User: The target is small ribosomal subunit protein bS18 from Chlamydia trachomatis serovar L2.

Target sequence: MNRPVHNEHRRKRFAKKCPFVSAGWKTIDYKDVTTLKRFITERGKILPRRITGVSSRFQALLAQAVKRARHVGLLPFVGED

Starting minibinder: SNGNPYEFGVEDLLYIPESRALENAREIRDGRGEGFEQAVRDAVNDREWRLARRRLRELQRELQENDYSDEEYVAVFRRYMRKIVRDVERARAQ

The predicted pose of the binder on its target:
Amino acid sequence: MNRPVHNEHRRKRFAKKCPFVSAGWKTIDYKDVTTLKRFITERGKILPRRITGVSSRFQALLAQAVKRARHVGLLPFVGED
Amino acid sequence: SNGNPYEFGVEDLLYIPESRALENAREIRDGRGEGFEQAVRDAVNDREWRLARRRLRELQRELQENDYSDEEYVAVFRRYMRKIVRDVERARAQ
């Protein structure tokens, strides 16, 4: 007896999960430079969500944390060199 | 070209930190590199994408065909990022 074929999910189900959500984080501390550096380039530019898998919400929190870290001198501003 | 210094451009592939490069290399090796590939696609035009896509397929093949250490995965990933950037920059200069 063949199983009926029906229109199931045709989309990919292997989308990258947000590392902050997966770790149970609620917010991002701008003083946690070790964590922030995992989400920026070596020149201080924030990596796109497509590369990191960060959710829209945490991308906004990350951007705020990185901006504050730059302001207080914990991270460089985006370099032109 | 990069008119917005905060927007990710193809040249930024050279500055992906080591832990992220290792993660990306493992994802590409395992057939889970779609996010990374799309980030490259977003950073280039159609002609440049054809060049970059060829390099990404070569990278995947090399990562799958060799039993590298973590340090070697990073080095190979970075070598291919340099190749992509060179190919795109040459195309832009023509």

Expert: Every structure and outcome here is a prediction, with no measured affinity behind it.

User: What does F8Y+P17W do to the starting binder?

Expert: It comes out far behind in the prediction. Originally, binder loop residue F8 rests against target P48 and I51, while the binder's P17 skims target I40 to E42. Both side chains grow, which may crowd the interface, but the variant cannot be placed reliably.

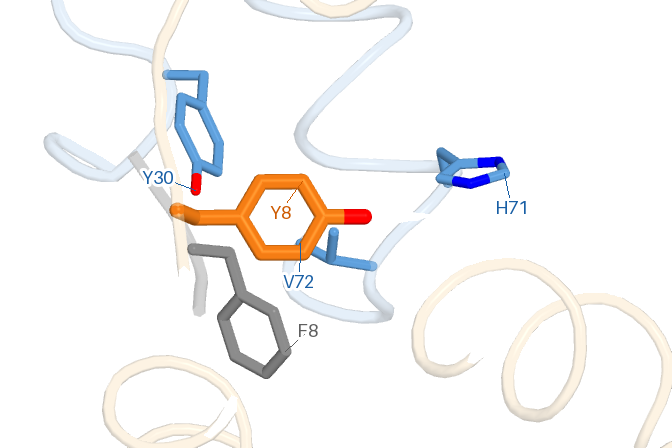
F8Y near target Y30, H71 and V72, with the old binder laid onto the new pose, the old side chain gray, the new one orange and target residues blue. Here and below, any dashes link polar atoms that lie close in one sampled model; only those that persist from model to model count as bonds in the text.

User: And F8V+E27D+E34Y?

Expert: This is also far inferior by the score, with no dependable pose. Valine may be too short for the target's P48/I51 patch, and aspartate in binder helix 2 may miss the salt bridge to target K16. The binder's E34 has no stable contact to lose.

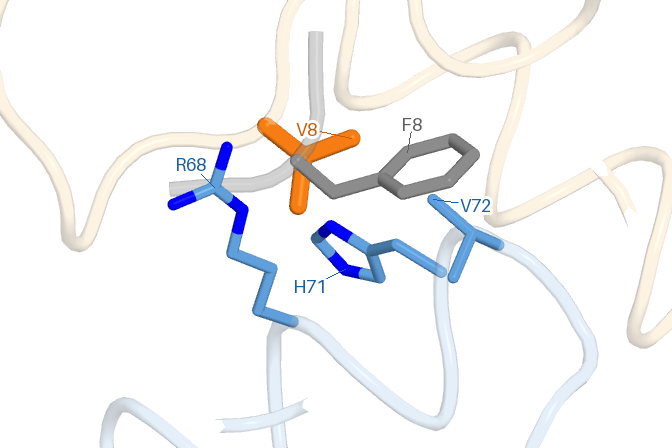
F8V near target R68, H71 and V72, with the old binder overlaid on the new pose.

User: What about A39L alone?

Expert: The design is much less likely to bind, by the model. Alanine in binder helix 3 sits against target I51. The new pose is uncertain, but leucine plausibly needs more room than this spot offers.

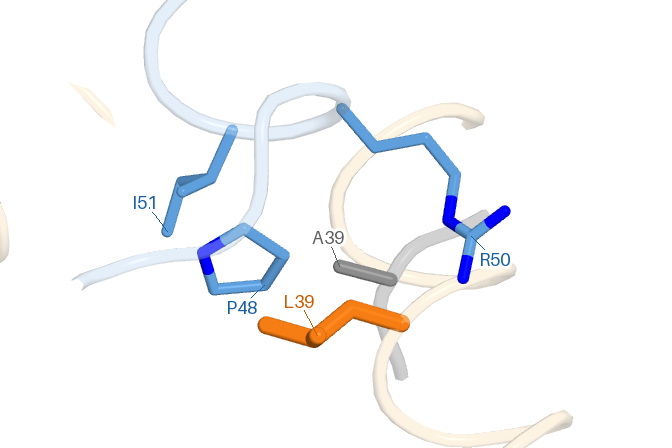
A39L beside target P48, R50 and I51.

User: How does N24L fare?

Expert: It comes out ahead and becomes the reference, the design that later substitutions build on. Asparagine in binder helix 2 only grazes target K16 and I51, whereas leucine settles against that isoleucine. A nonpolar side chain probably covers it better than a polar amide.

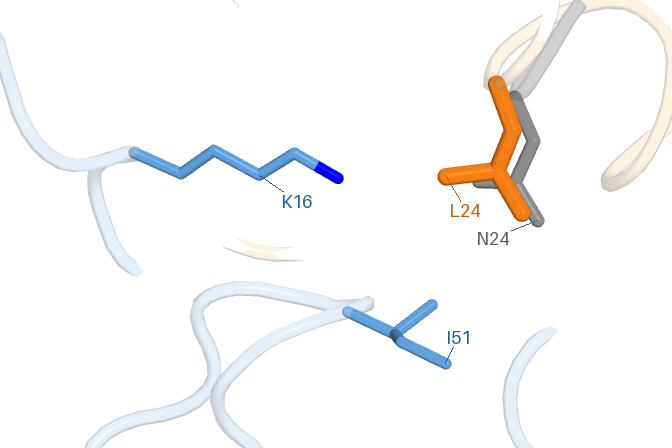
N24L beside target K16 and I51.

User: What happens on adding G3K+F36M?

Expert: The modelled interaction gets stronger, and both join the reference. Binder loop position 3 has no lasting contact either way. In helix 3, methionine keeps phenylalanine's contact with target I51, while binder F8 loses its own. A flexible chain may fit better, but neither substitution is isolated.

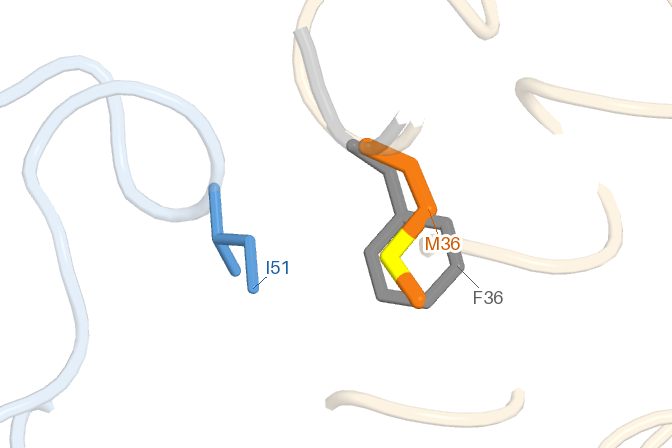
F36M beside target I51.

User: And P5G+Y6D+R53E?

Expert: The prediction is about level, so the reference stays. Binder G5 keeps the backbone hydrogen bond to target K45. Its loop neighbour trades tyrosine's contacts with target R70 and V78 for a salt bridge to that arginine, perhaps an even exchange. Binder position 53 stays out of the interface.

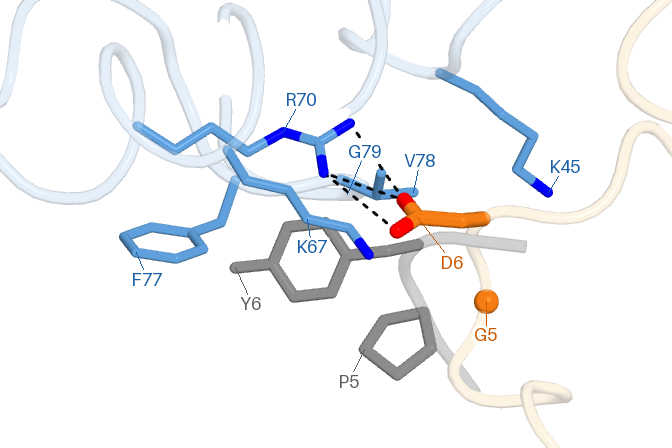
Y6D and P5G near target K45, R70 and V78.

User: What does a round with D30E+G35D+M36F give?

Expert: It is inferior by the score. In binder helix 3, D35 leans on target R50, which glycine hardly reaches, and F36 still meets target I51; binder position 30 makes no steady contact. Binder D42 stops nestling against target R50, so the aspartates may compete, though undoing the methionine could also matter.

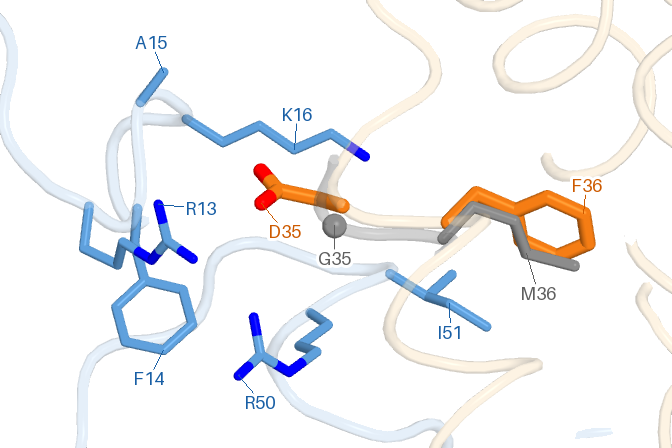
G35D and M36F near target K16, R50 and I51.

User: How about Y6Q+G31E+A39Q?

Expert: The modelled interaction gets much weaker. Binder Q6 hydrogen-bonds to target R70, and loop position 31 stays unengaged. Binder Q39 exchanges alanine's contact with target I51 for target P48 and R50, while binder R20 also loses that isoleucine. As with A39L, extra bulk may be the trouble.

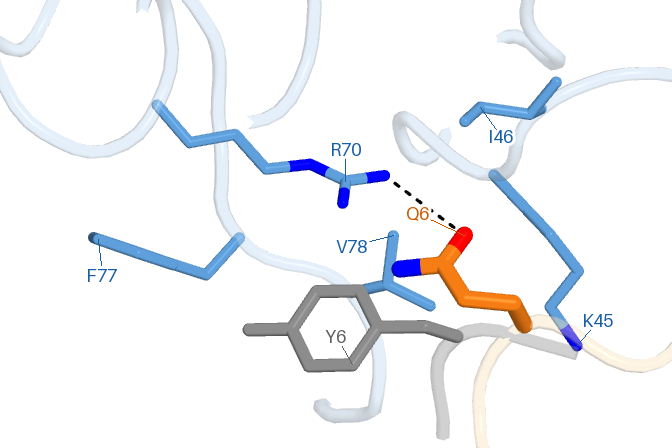
Y6Q near target K45, R70 and V78.

User: And P5N?

Expert: It probably comes out behind, and the reference stands. Asparagine preserves the loop's backbone hydrogen bond to target K45 and adds contact with target V78, so the contacts do not explain a decline.

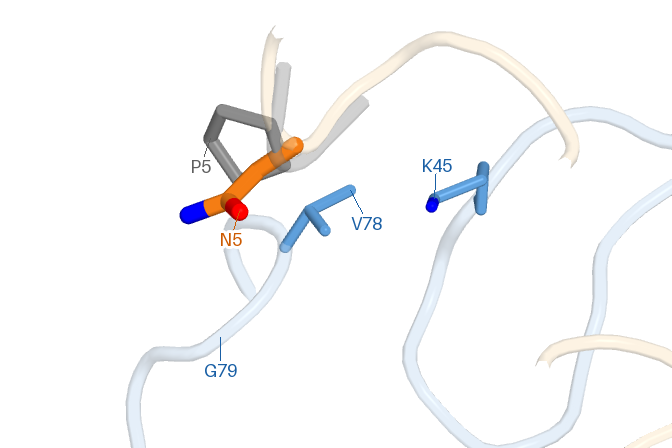
P5N beside target K45, V78 and G79.

User: What follows from Y6E+F8L+Q60W?

Expert: By the model, binding becomes far less likely. Binder position 6 moves from target R70 and V78 to I46. Binder L8 retains target L47 and P48 but drops T41, and W60 in binder helix 4 finds no partner. Binder P5 and D12 both lose contacts with target K45, suggesting a displaced loop.

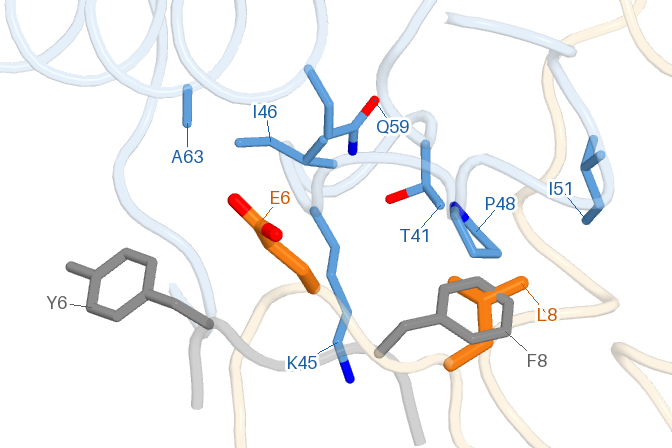
F8L and Y6E near target T41, K45, I46 and P48.

User: What about P17Y+G35D+R78H?

Expert: It falls far behind in the prediction, with no trustworthy placement. In the reference, binder P17 lies against target T41 and E42, and R78 in binder helix 5 pairs with that glutamate. Histidine, shorter and mostly neutral, would probably lose the salt bridge, but any of the three could contribute.

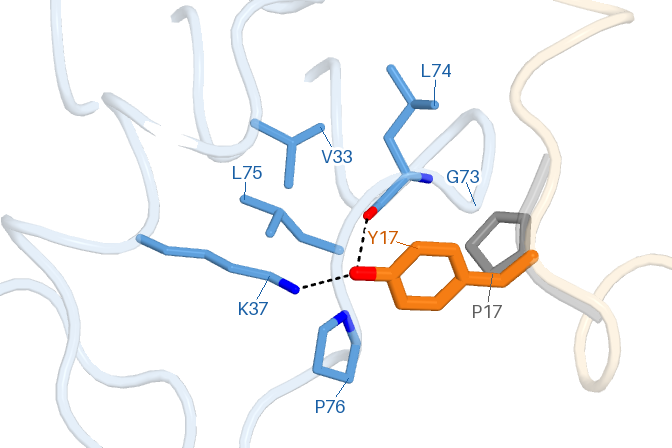
P17Y near target V33, K37 and L75, with the old binder overlaid on the new pose.

User: And R20I+G35D+Q38L?

Expert: This round is far inferior by the score. Beforehand, R20 in binder helix 2 hydrogen-bonds to the target's R38 backbone and touches its I51, while binder Q38 lies along target R50. Isoleucine's side chain cannot make that bond, but the new pose is too uncertain to reveal a cause.

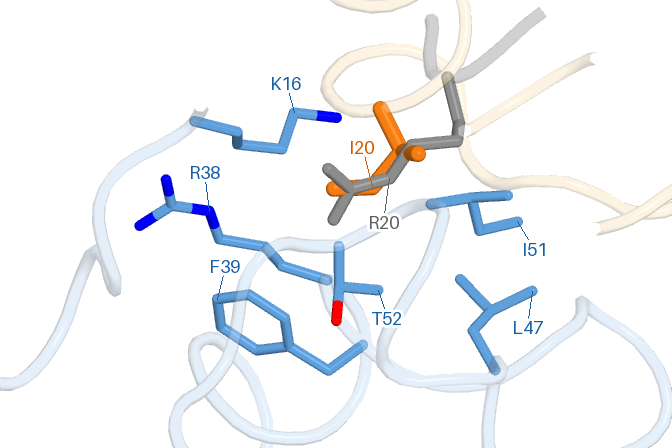
R20I near target K16, R38 and I51.

User: How does Y6A+G31W compare?

Expert: Predicted binding is essentially unchanged, and neither is kept. Binder A6 gives up target R70 and V78, and hydrogen bonds to target K45 and R43 disappear. Binder W31 reaches target M1, N2 and R3, where glycine has no regular contact, possibly offsetting those losses.

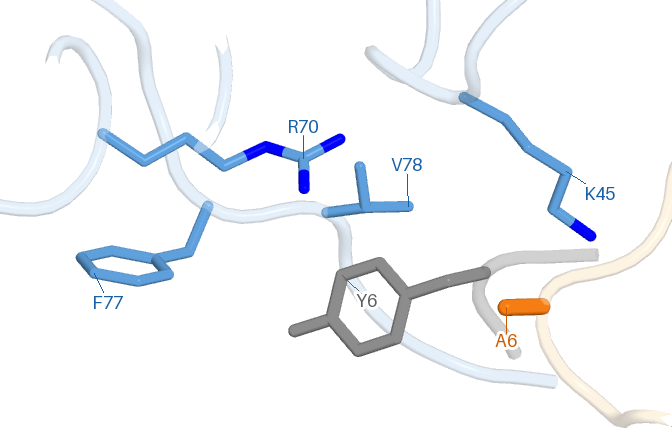
Y6A near target K45, R70 and V78.

User: What does E18Y+R20L+Q60D do?

Expert: The modelled interaction weakens. Binder L20 meets target L47 in place of R38 and I51, binder position 18 still just brushes target E42, and binder position 60 stays clear. The binder's first loop also loses both backbone hydrogen bonds to target K45, though the previous round tolerates that.

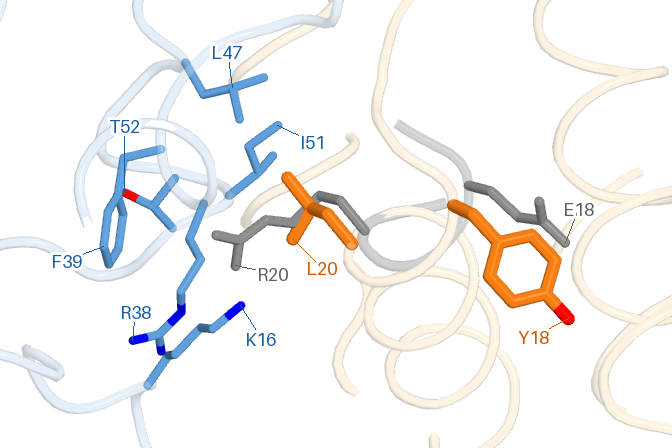
R20L and E18Y, shown with target R38, L47 and I51.

User: And P5G+Y6D+R20M?

Expert: This combination is superior by the score and becomes the reference. Binder M20 lies against target I51 and T52, giving up arginine's hydrogen bond but removing a positive charge near target K16. Binder G5 and D6 now touch the target only lightly, while binder F8 regains target I51 and binder P17 gains target I40 and L47. Since P5G+Y6D is neutral alongside R53E, methionine is the likeliest contributor, although it is never tested alone.

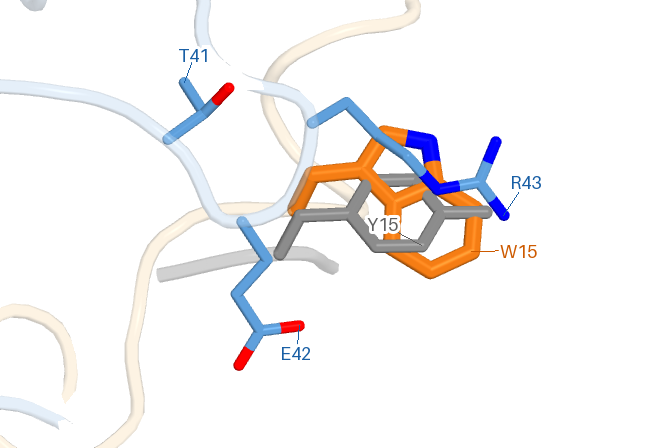
Y15W, a separate substitution, beside target T41, E42 and R43.

User: What about Y15W+G31D, made on the preceding reference, before P5G+Y6D+R20M is added?

Expert: It comes out about even with that earlier reference and is not carried forward. In binder helix 1, tryptophan keeps the backbone pairing with target E42 and still rests on target R43, but lacks tyrosine's hydrogen bond to it. An aromatic ring may be enough there. Binder position 31 remains unengaged.

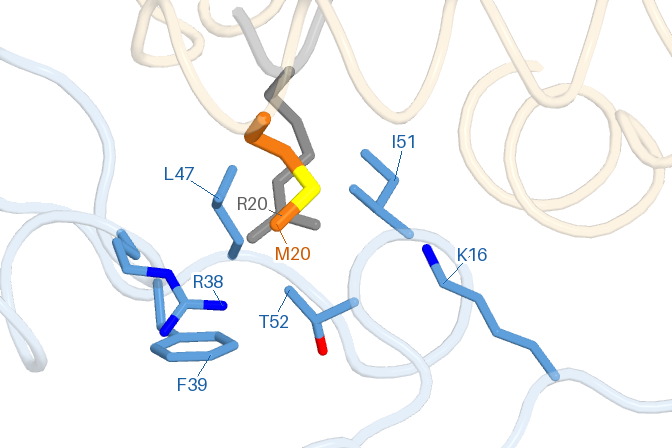
R20M, from the P5G+Y6D+R20M round, near target K16, I51 and T52.

User: What does Y15Q+M20F+E23V do to the reference carrying M20?

Expert: It is much less likely to bind, by the model. Binder Q15 hydrogen-bonds to the target backbone at E42 and R43 but offers no ring to the arginine. Binder F20 leaves target I51 for F39 and L47, and binder V23 forfeits the salt bridge to target K16. Binder R78 also loses target E42. These effects cannot be separated.

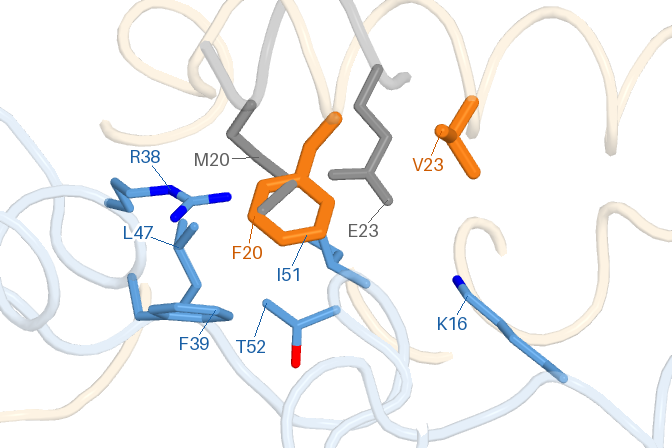
M20F and E23V near target K16, F39, L47 and I51.

User: Which design is best overall, and what does this target want?

Expert: The best carries G3K+P5G+Y6D+R20M+N24L+F36M and comes out far ahead of the start, with a confidently predicted interface.

Its sequence: SNKNGDEFGVEDLLYIPESMALELAREIRDGRGEGMEQAVRDAVNDREWRLARRRLRELQRELQENDYSDEEYVAVFRRYMRKIVRDVERARAQ

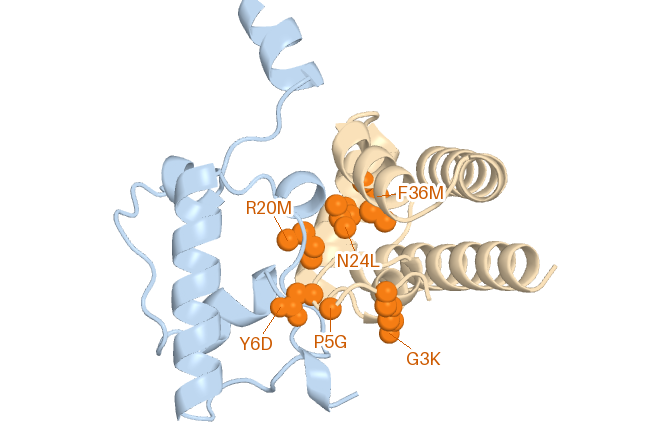
The final complex, with the target pale blue, the binder pale orange and side chains that differ from the start as orange spheres.

The predictions favor a nonpolar cluster around target I51, built from binder F8, M20, L24, M36 and A39. The clearest evidence supports leucine at 24 and a small residue at 39; the methionines succeed only within combined substitutions.

Around that cluster, they favor complementary charges: binder D12 with target K45, binder E23 and E27 with target K16, binder D42 with target R50, and binder R78 with target E42. An aromatic residue at binder position 15 suits target R43, while position 6 is more forgiving.

They argue against enlarging binder A39. Every design that replaces binder F8 or P17, introduces G35D, or puts isoleucine, leucine or phenylalanine at 20 also falls behind, though always in company with other substitutions.